A glutamate on one helix of the target, surrounded by four binder side chains, was the most distinctive residue of this site. The target was a bacterial DNA-binding protein of the MmcQ/YjbR family, and the binder was a nanobody.

Target sequence: MELTRLRSFLLTLPGAQEDTPFGPEILVYRIAGKMFALLDWQAEPLRLNLKCEPELALLLRELHPEVKPGWHMNKQHWNTVTFSDGLADDLWQGWVHHSYERVVAGLPKAKRPQAPQQ

Starting nanobody: QLQLVESGGGLVQPGGSLRLSCEASGSLLGVNAMAWYRQAPGKQRELVAWIFNSGRTAYADSVKGRFTISRDNAKNTVYLQMNSLRPEDTAIYYCAAYRNKPGVVYLHWGKGTPVTVSS

Modelled complex:
Amino acid sequence: MELTRLRSFLLTLPGAQEDTPFGPEILVYRIAGKMFALLDWQAEPLRLNLKCEPELALLLRELHPEVKPGWHMNKQHWNTVTFSDGLADDLWQGWVHHSYERVVAGLPKAKRPQAPQQ
Amino acid sequence: QLQLVESGGGLVQPGGSLRLSCEASGSLLGVNAMAWYRQAPGKQRELVAWIFNSGRTAYADSVKGRFTISRDNAKNTVYLQMNSLRPEDTAIYYCAAYRNKPGVVYLHWGKGTPVTVSS
């Protein structure tokens, strides 16, 4: 996984912002001030922490060797994804969208970047 | 629309057996795995057993050797055979379908079926 490619994808999400609240080694992605992704950009392979529904997190860890309990995060609600060379784009993109949507669903309607479509 | 309907729960004595069924209706497009979860009163929902589209199965340590998950593709039904039941197996059992498509990743849940193991 190319760092620039992953960063660009994360920033295409509506209202996504990047900062470094924990120092330069971790890129944090926020929507309306709430974290939805943390990128260990110096890791090889790259590692990304993503928020996940707790029951789904349990299953993803069993289905995908790239998915582990959230490192330095609440393990009930966060996974760490390791970007191995074989990780399919539709998998990790789906996991990123899931994390983003979970954080958006926790926002007041007025703070959501776009009204949810039916 | 995918719908999951569990059945086969009930009251059973310790050491007894039950067979749970989860019948799926609607589109299975994008379903990569089917799973059984359980939730005891006051506890978090836990993963019990799962089956991949390939037919590969896996189990939580607490049920290995006692529970068997299987699938009948002709009936779109997943089963959980529960043997040597213990009081700690008492829970509501939920069937779930894991869906993973670009932009759509979630568990789709059944309504649950209660299992009580009582001495």
């Amino acid at each position: 996984m190319e760092l620039t490619r992953l960063r660009s994808f994360l920033l295409t999400l509506p209202g996504a912002q990047e900062d470094t609240p924990f120092g330069p080694e971790i890129l944090v992605y926020r929507i309306a001030g709430k974290m939805f992704a943390l990128l260990d950009w110096q890791a090889e392979p790259l590692r990304l922490n993503l928020k996940c529904e707790p029951e789904l997190a349990l299953l993803l860890r069993e289905l995908h060797p790239e998915v582990k309990p959230g490192w330095h995060m609440n393990k009930q609600h966060w996974n760490t994804v390791t970007f191995s060379d074989g990780l399919a784009d539709d998998l990790w993109q789906g996991w990123v969208h899931h994390s983003y949507e979970r954080v958006v669903a926790g926002l007041p309607k007025a703070k959501r970047p776009q009204a949810p479509q039916q | 629309q995918l719908q999951l309907v569990e059945s086969g729960g009930g009251l059973v004595q310790p050491g007894g057996s039950l067979r749970l069924s989860c019948e799926a209706s609607g589109s299975l497009l994008g379903v990569n795995a089917m799973a059984w979860y359980r939730q005891a009163p006051g506890k978090q929902r836990e993963l019990v057993a799962w089956i991949f589209n390939s037919g590969r199965t896996a189990y939580a340590d607490s049920v290995k050797g006692r529970f068997t998950i299987s699938r009948d593709n002709a009936k779109n039904t997943v089963y959980l055979q529960m043997n040597s039941l213990r009081p700690e197996d008492t829970a509501i059992y939920y069937c779930a379908a894991y869906r993973n498509k670009p932009g759509v990743v979630y568990l789709h849940w059944g309504k649950g079926t209660p299992v009580t193991v009582s001495s």

All structures and binding effects here were computed, not measured. Numbering runs sequentially along each chain and follows no antibody scheme.

That glutamate was Glu55, which met the binder's Tyr37, Arg45, Leu107 and Trp109. Beside it, the target's Leu56, Leu58, Leu59, Leu60 and Leu63 formed a hydrophobic patch, while a second stretch, from Asp90 to His98, faced the binder's CDR3 loop. Each step below was made on, and compared with, the best design so far, called the baseline.

Let's talk about W50R. The binder's Trp50, in CDR2, rested against the target's Leu59 and Glu62. The mutation hurt predicted binding severely, and no reliable bound arrangement emerged. Arginine could in principle pair with Glu62, but it probably could not replace the broad ring that covered the leucine.

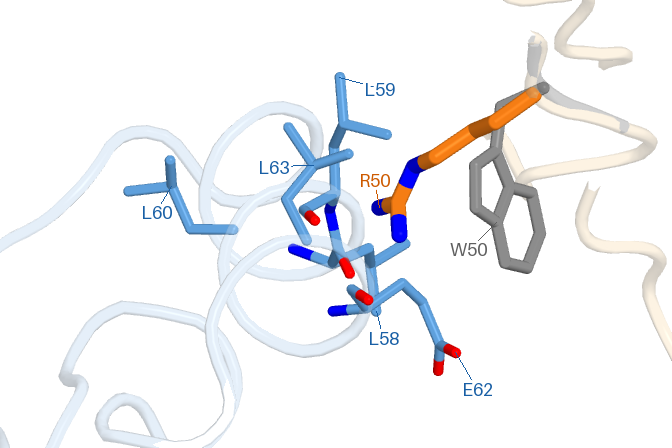
W50R is overlaid on the baseline's pose, with the old side chain gray, the new one orange and target residues, including Leu59 and Glu62, blue. The close-ups each come from a single predicted structure, whose polar contacts are dashed; the discussion ignores those that don't recur across predictions.

W50K+R56K replaced the same tryptophan together with CDR2's Arg56, which only grazed the target's Glu62. Scoring the pair suggested much poorer binding, and the nanobody could not be placed with confidence. Loss of the ring would fit the previous step, although the two mutations were not separated.

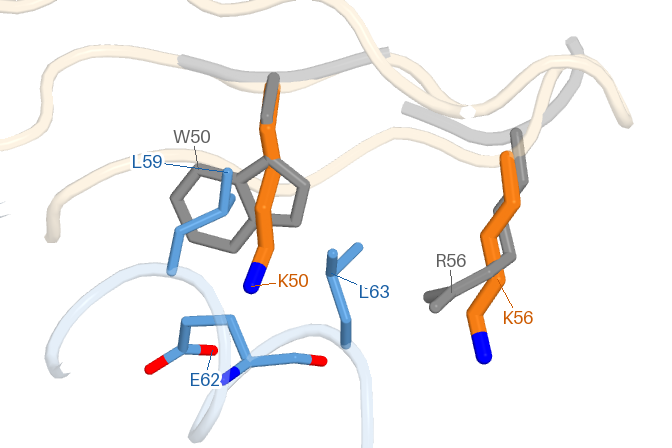
W50K+R56K is overlaid on the baseline's pose beside target Leu59, Glu62 and Leu63.

V105E changed CDR3, where Val105 lay against the target's Gly94 and Trp95 and hydrogen-bonded through its backbone to His98. The mutation badly compromised predicted affinity, leaving no trustworthy contacts to inspect. A likely reason was the cost of stripping water from a charged group in a close, largely nonpolar contact.

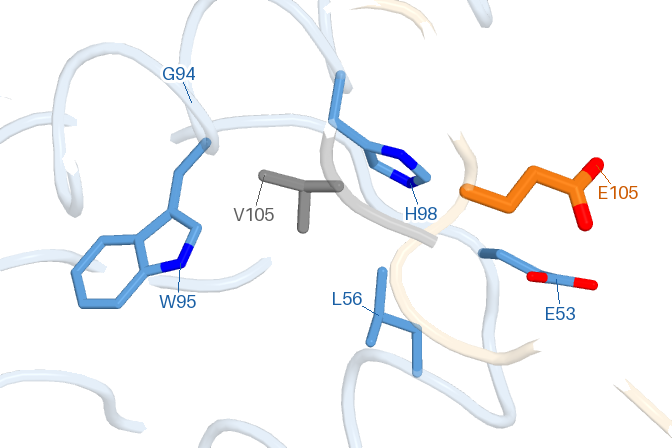
V105E is superimposed on the baseline's pose near target Gly94, Trp95 and His98.

Y106D+L107Y altered two CDR3 neighbours: Tyr106 brushed the target's Leu56, and Leu107 sat against Glu55 and Leu56. Against the target, this variant was predicted to perform far worse than the baseline. Its placement was uncertain. Added negative charge near Glu55 or crowding by the new ring could each have contributed.

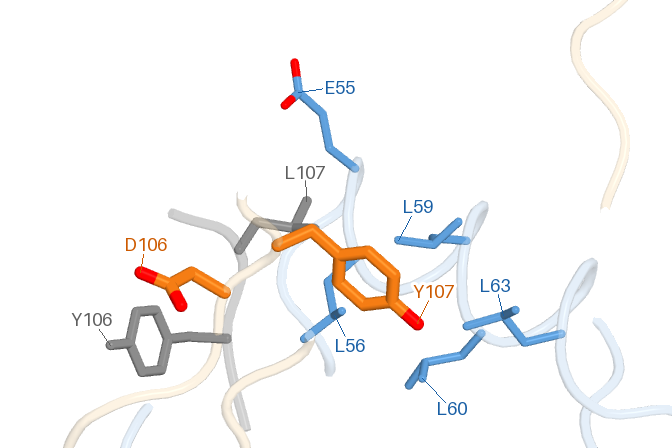
Y106D+L107Y is shown with target Glu55, Leu56 and Leu59.

F52W+L107Y combined the same replacement of Leu107 with a larger ring at CDR2's Phe52, which contacted the target's Leu63. Under these mutations, modelled binding was much worse, with no dependable complex. Both added bulk against the same helix, so crowding was plausible at either position.

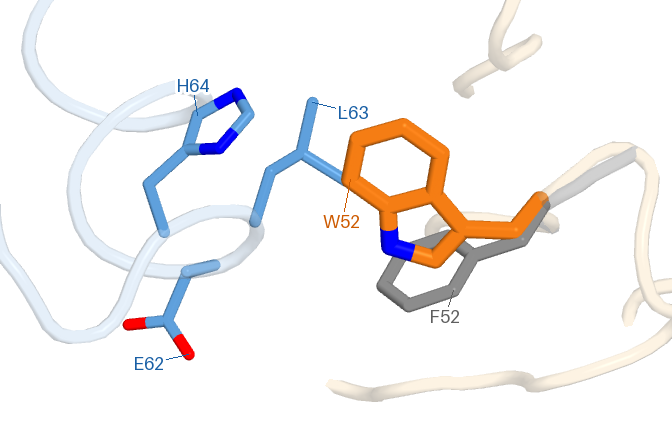
F52W is overlaid on the baseline's pose beside target Glu62, Leu63 and His64.

L107I changed only the leucine that lay on the target's Glu55 and Leu56. The prediction: likely a poorer binder than the baseline. The new contacts could not be established. Isoleucine matches leucine in size and hydrophobicity but branches closer to the backbone, which suggested that shape mattered here.

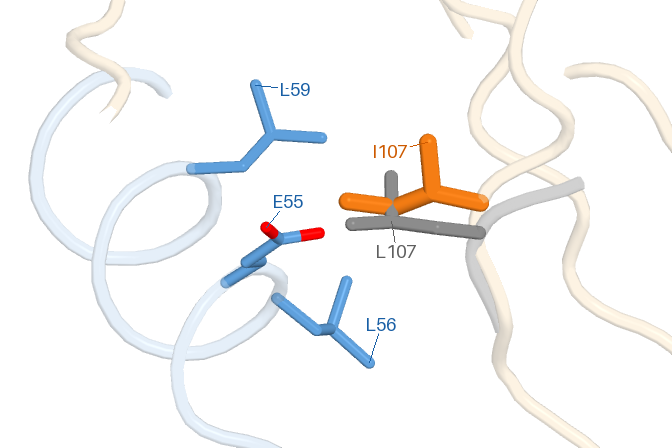
L107I is shown with target Glu55, Leu56 and Leu59.

Let's turn to V105Q, which replaced the valine against the target's Gly94 and Trp95 with a neutral amide. It hurt predicted binding and gave no convincing bound structure. Charge alone therefore seemed unlikely to explain the glutamate result, since the length or polarity shared by both side chains could also fit poorly.

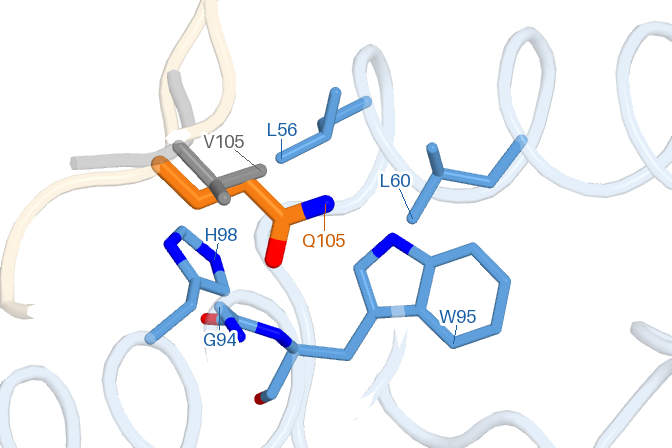
V105Q appears beside target Gly94, Trp95 and His98.

N100R+G103D altered two lightly engaged CDR3 residues. Asn100 skimmed the target's Asp90, Leu91 and Trp95, and Gly103 just reached Gly94 and His97. Scoring the pair suggested far poorer binding. With the binding geometry unresolved, one possibility was a changed loop shape, because asparagine and glycine both accommodate unusual backbone turns.

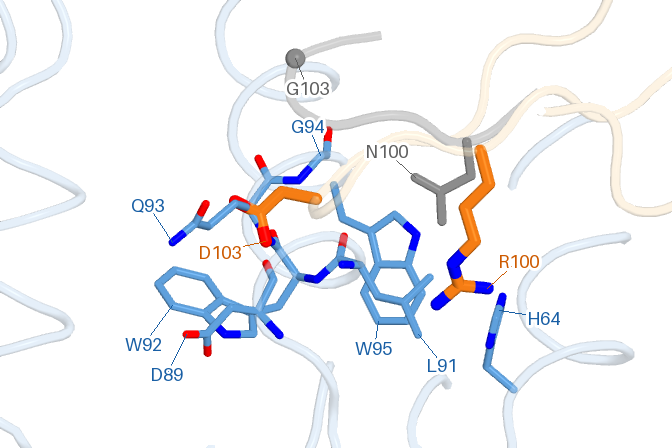
N100R+G103D is superimposed on the baseline's pose near target Leu91, Gly94 and Trp95.

N100T changed that asparagine alone, at its faint contact with the target's Asp90, Leu91 and Trp95. The mutation sharply compromised computed affinity, and no reliable complex resulted. The sparse original contacts did not explain so large a loss. Threonine may have lacked the reach or hydrogen-bonding geometry of the amide.

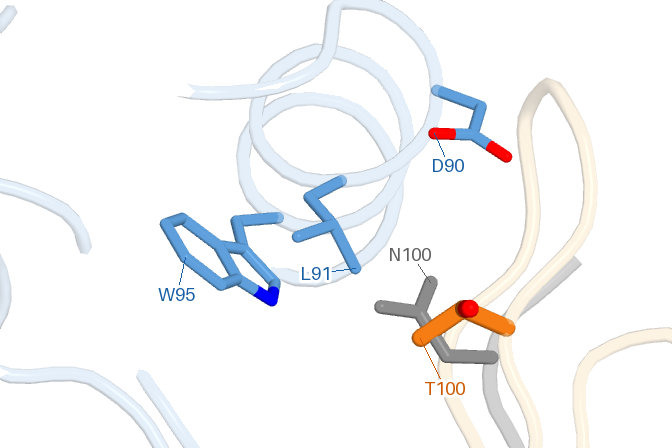
N100T is shown with target Asp90, Leu91 and Trp95.

Y98W enlarged CDR3's Tyr98, which nestled among the target's Leu56, Leu59, Leu60 and Leu63. In the predictions, the variant performed far worse than the baseline and had no well-defined position on the target. Tryptophan generally suits leucine surfaces, but its double ring was probably too wide for this space, and it lacks tyrosine's hydroxyl.

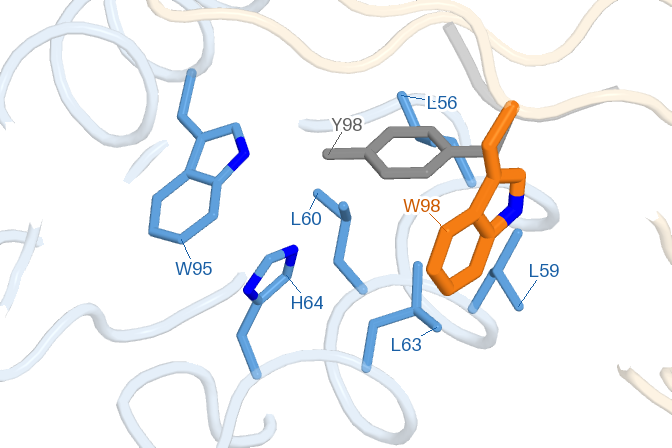
Y98W is overlaid on the baseline's pose among target Leu56, Leu59, Leu60 and Leu63.

N100M put a flexible, nonpolar side chain where Asn100 lightly met the target's Asp90, Leu91 and Trp95. Under this mutation, expected binding was worse and the interface uncertain. Methionine might have suited the leucine and tryptophan, so the result hinted that the small polar amide mattered more than added hydrophobic surface.

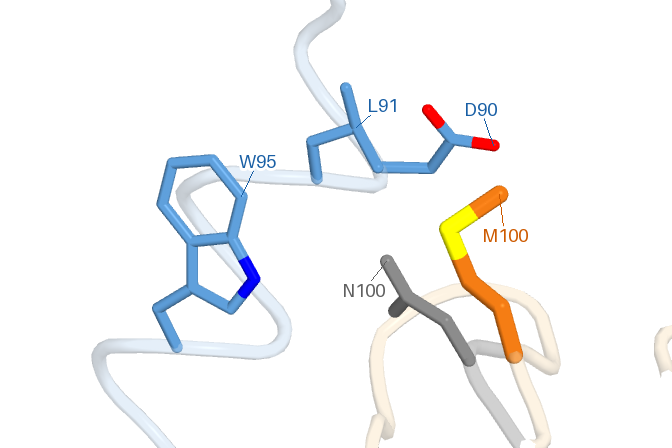
N100M appears beside target Asp90, Leu91 and Trp95.

W50K+V105S replaced both the tryptophan on the target's Leu59 and Glu62 and the valine on Gly94 and Trp95. The computed verdict: likely a much poorer binder than the baseline. No credible arrangement emerged. Losing Trp50 might have been enough, so this step said little about serine itself.

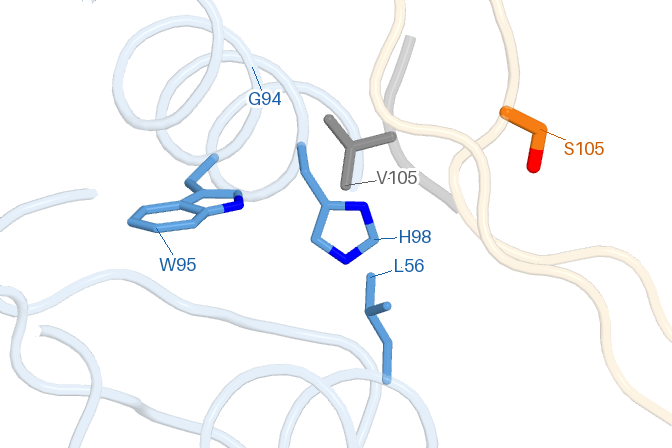
V105S is superimposed on the baseline's pose near target Gly94, Trp95 and His98.

Let's consider G103Y+L107Y. The binder's Gly103 grazed the target's Gly94 and His97, while Leu107 leaned on Glu55 and Leu56. The pair greatly hurt predicted binding and left the contacts undetermined. Every variant containing L107Y had fared badly, consistent with crowding, but each also carried a second mutation.

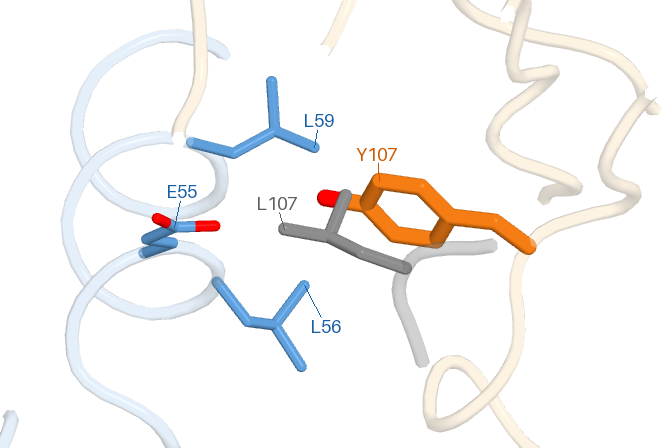
L107Y is shown with target Glu55, Leu56 and Leu59.

K101T+V105A shortened two CDR3 side chains. Lys101 had marginal contact with the target's Gly94, and Val105 lay against Gly94 and Trp95. Scoring the pair suggested far better binding, and it became the baseline.

Thr101 made no lasting target contact. Ala105 stayed against Gly94, kept the backbone hydrogen bond to His98 and added a backbone-to-backbone bond with Gly94. Elsewhere, the binder's Asn100 gained a hydrogen bond to the backbone of the target's Asp90, and its Val104 settled against His97 and His98. The smaller alanine plausibly let the loop approach the helix, which would also fit the losses with glutamate and glutamine. However, neither mutation was tried alone, so the credit belonged to the pair.

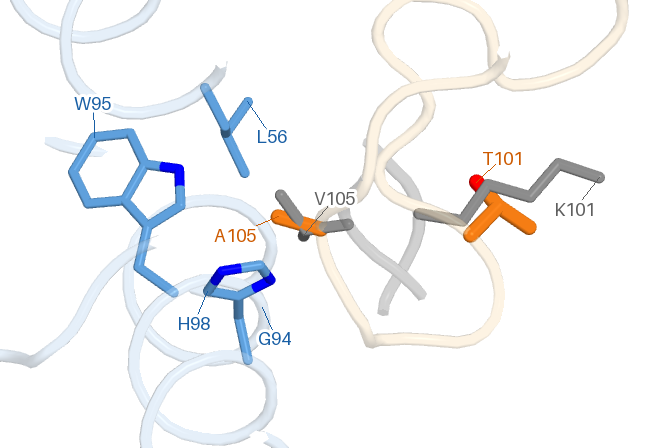
K101T+V105A is shown with target Gly94, Trp95 and His98.

G103R replaced the CDR3 glycine that now skirted the target's Gln93, Gly94 and His97. The mutation boosted predicted affinity and was carried forward. Arg103 itself only brushed His97, but the surrounding contacts shifted. The binder's Asn100 gained a hydrogen bond to Trp95, and its Pro102 came to rest on Asp90 and Gln93, while Val104 lost contact with the target's His97, His98 and Glu101. The benefit probably came from repositioning the loop. Glycine was evidently dispensable, so the earlier losses involving this position may have reflected the particular replacements or their partner mutations.

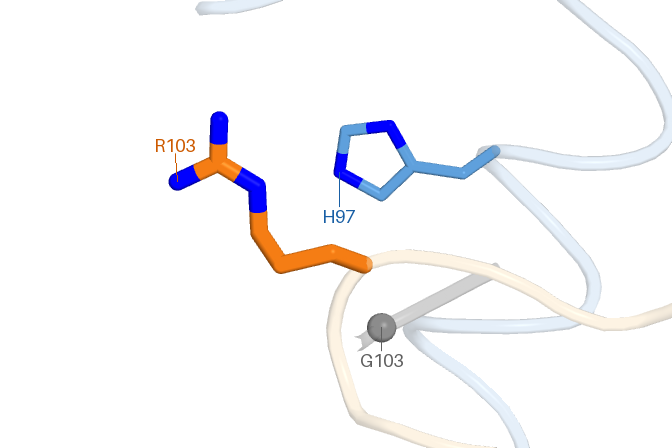
G103R appears beside target His97.

W50K+P102Y changed the tryptophan covering the target's Leu59 and Glu62 and the CDR3 proline on Asp90 and Gln93. Against the target, the variant was predicted to perform far worse than the baseline, and it was dropped. Lys50 formed a salt bridge with Glu62 but no longer covered Leu59, and Tyr102 retained only the Asp90 contact. The binder's Asn100 gained a hydrogen bond to the backbone of Leu91, while its Ala33 lost contact with Leu63. The new polar bonds apparently could not repay the lost packing, although either mutation could have contributed.

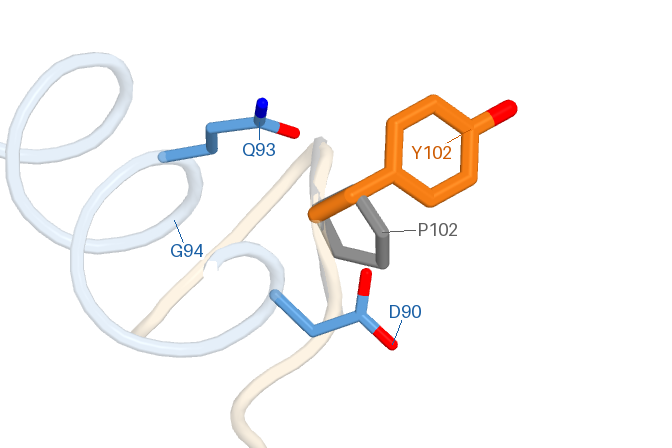
P102Y is shown with target Asp90, Gln93 and Gly94.

F52T+R99I replaced CDR2's Phe52, which lay on the target's Leu63, and CDR3's Arg99, which had no consistent target contact. The prediction: likely a better binder than the baseline, so both mutations were kept. Thr52 only grazed Leu63, and Ile99 made no persistent contact either. The contacts did not explain the gain, which may have arisen within the nanobody's own loops.

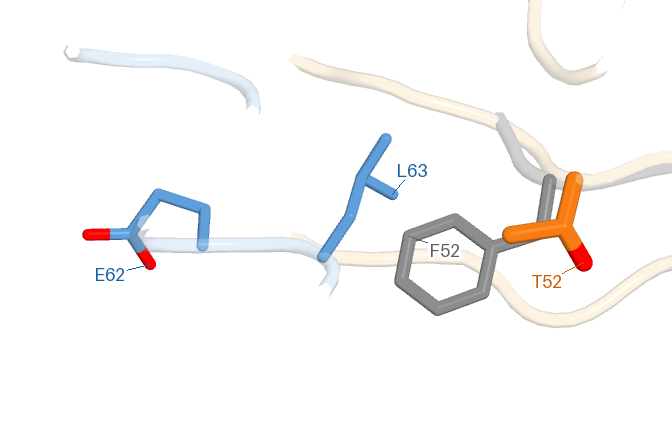
F52T appears beside target Glu62 and Leu63.

The best design overall carried F52T+R99I+K101T+G103R+V105A. It was predicted to bind far better than the start, with a confidently modelled interface.

Final nanobody: QLQLVESGGGLVQPGGSLRLSCEASGSLLGVNAMAWYRQAPGKQRELVAWITNSGRTAYADSVKGRFTISRDNAKNTVYLQMNSLRPEDTAIYYCAAYINTPRVAYLHWGKGTPVTVSS

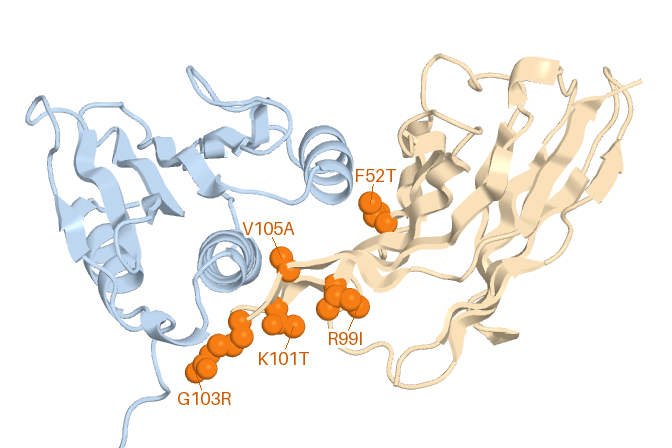
The whole final complex is shown with the target pale blue, the binder pale orange and the side chains that differ from the start as orange spheres.

On the target's leucine-rich helix, the predictions favored closely fitted aromatic and aliphatic side chains. The binder's Tyr98 sat among four leucines and hydrogen-bonded to Trp95, while Trp50 and Leu47 covered Leu59 and Glu62, with Ala35 also meeting Leu59. The binder's Tyr37, Arg45, Leu107 and Trp109 surrounded Glu55, and Tyr37 bonded to its backbone.

Along the target's Asp90 to His98, the predictions favored a close-lying CDR3 with compact contact residues: asparagine at 100 for hydrogen bonds, proline at 102 for packing, and alanine at 105, introduced together with Thr101. Arginine was favored at the lightly engaged position 103, and position 52 did not need a ring when accompanied by Ile99.

The changes to avoid, by these predictions, were trading Trp50 for a positive charge, enlarging Tyr98, reshaping Leu107, replacing Asn100, and putting a long polar or acidic side chain at binder position 105.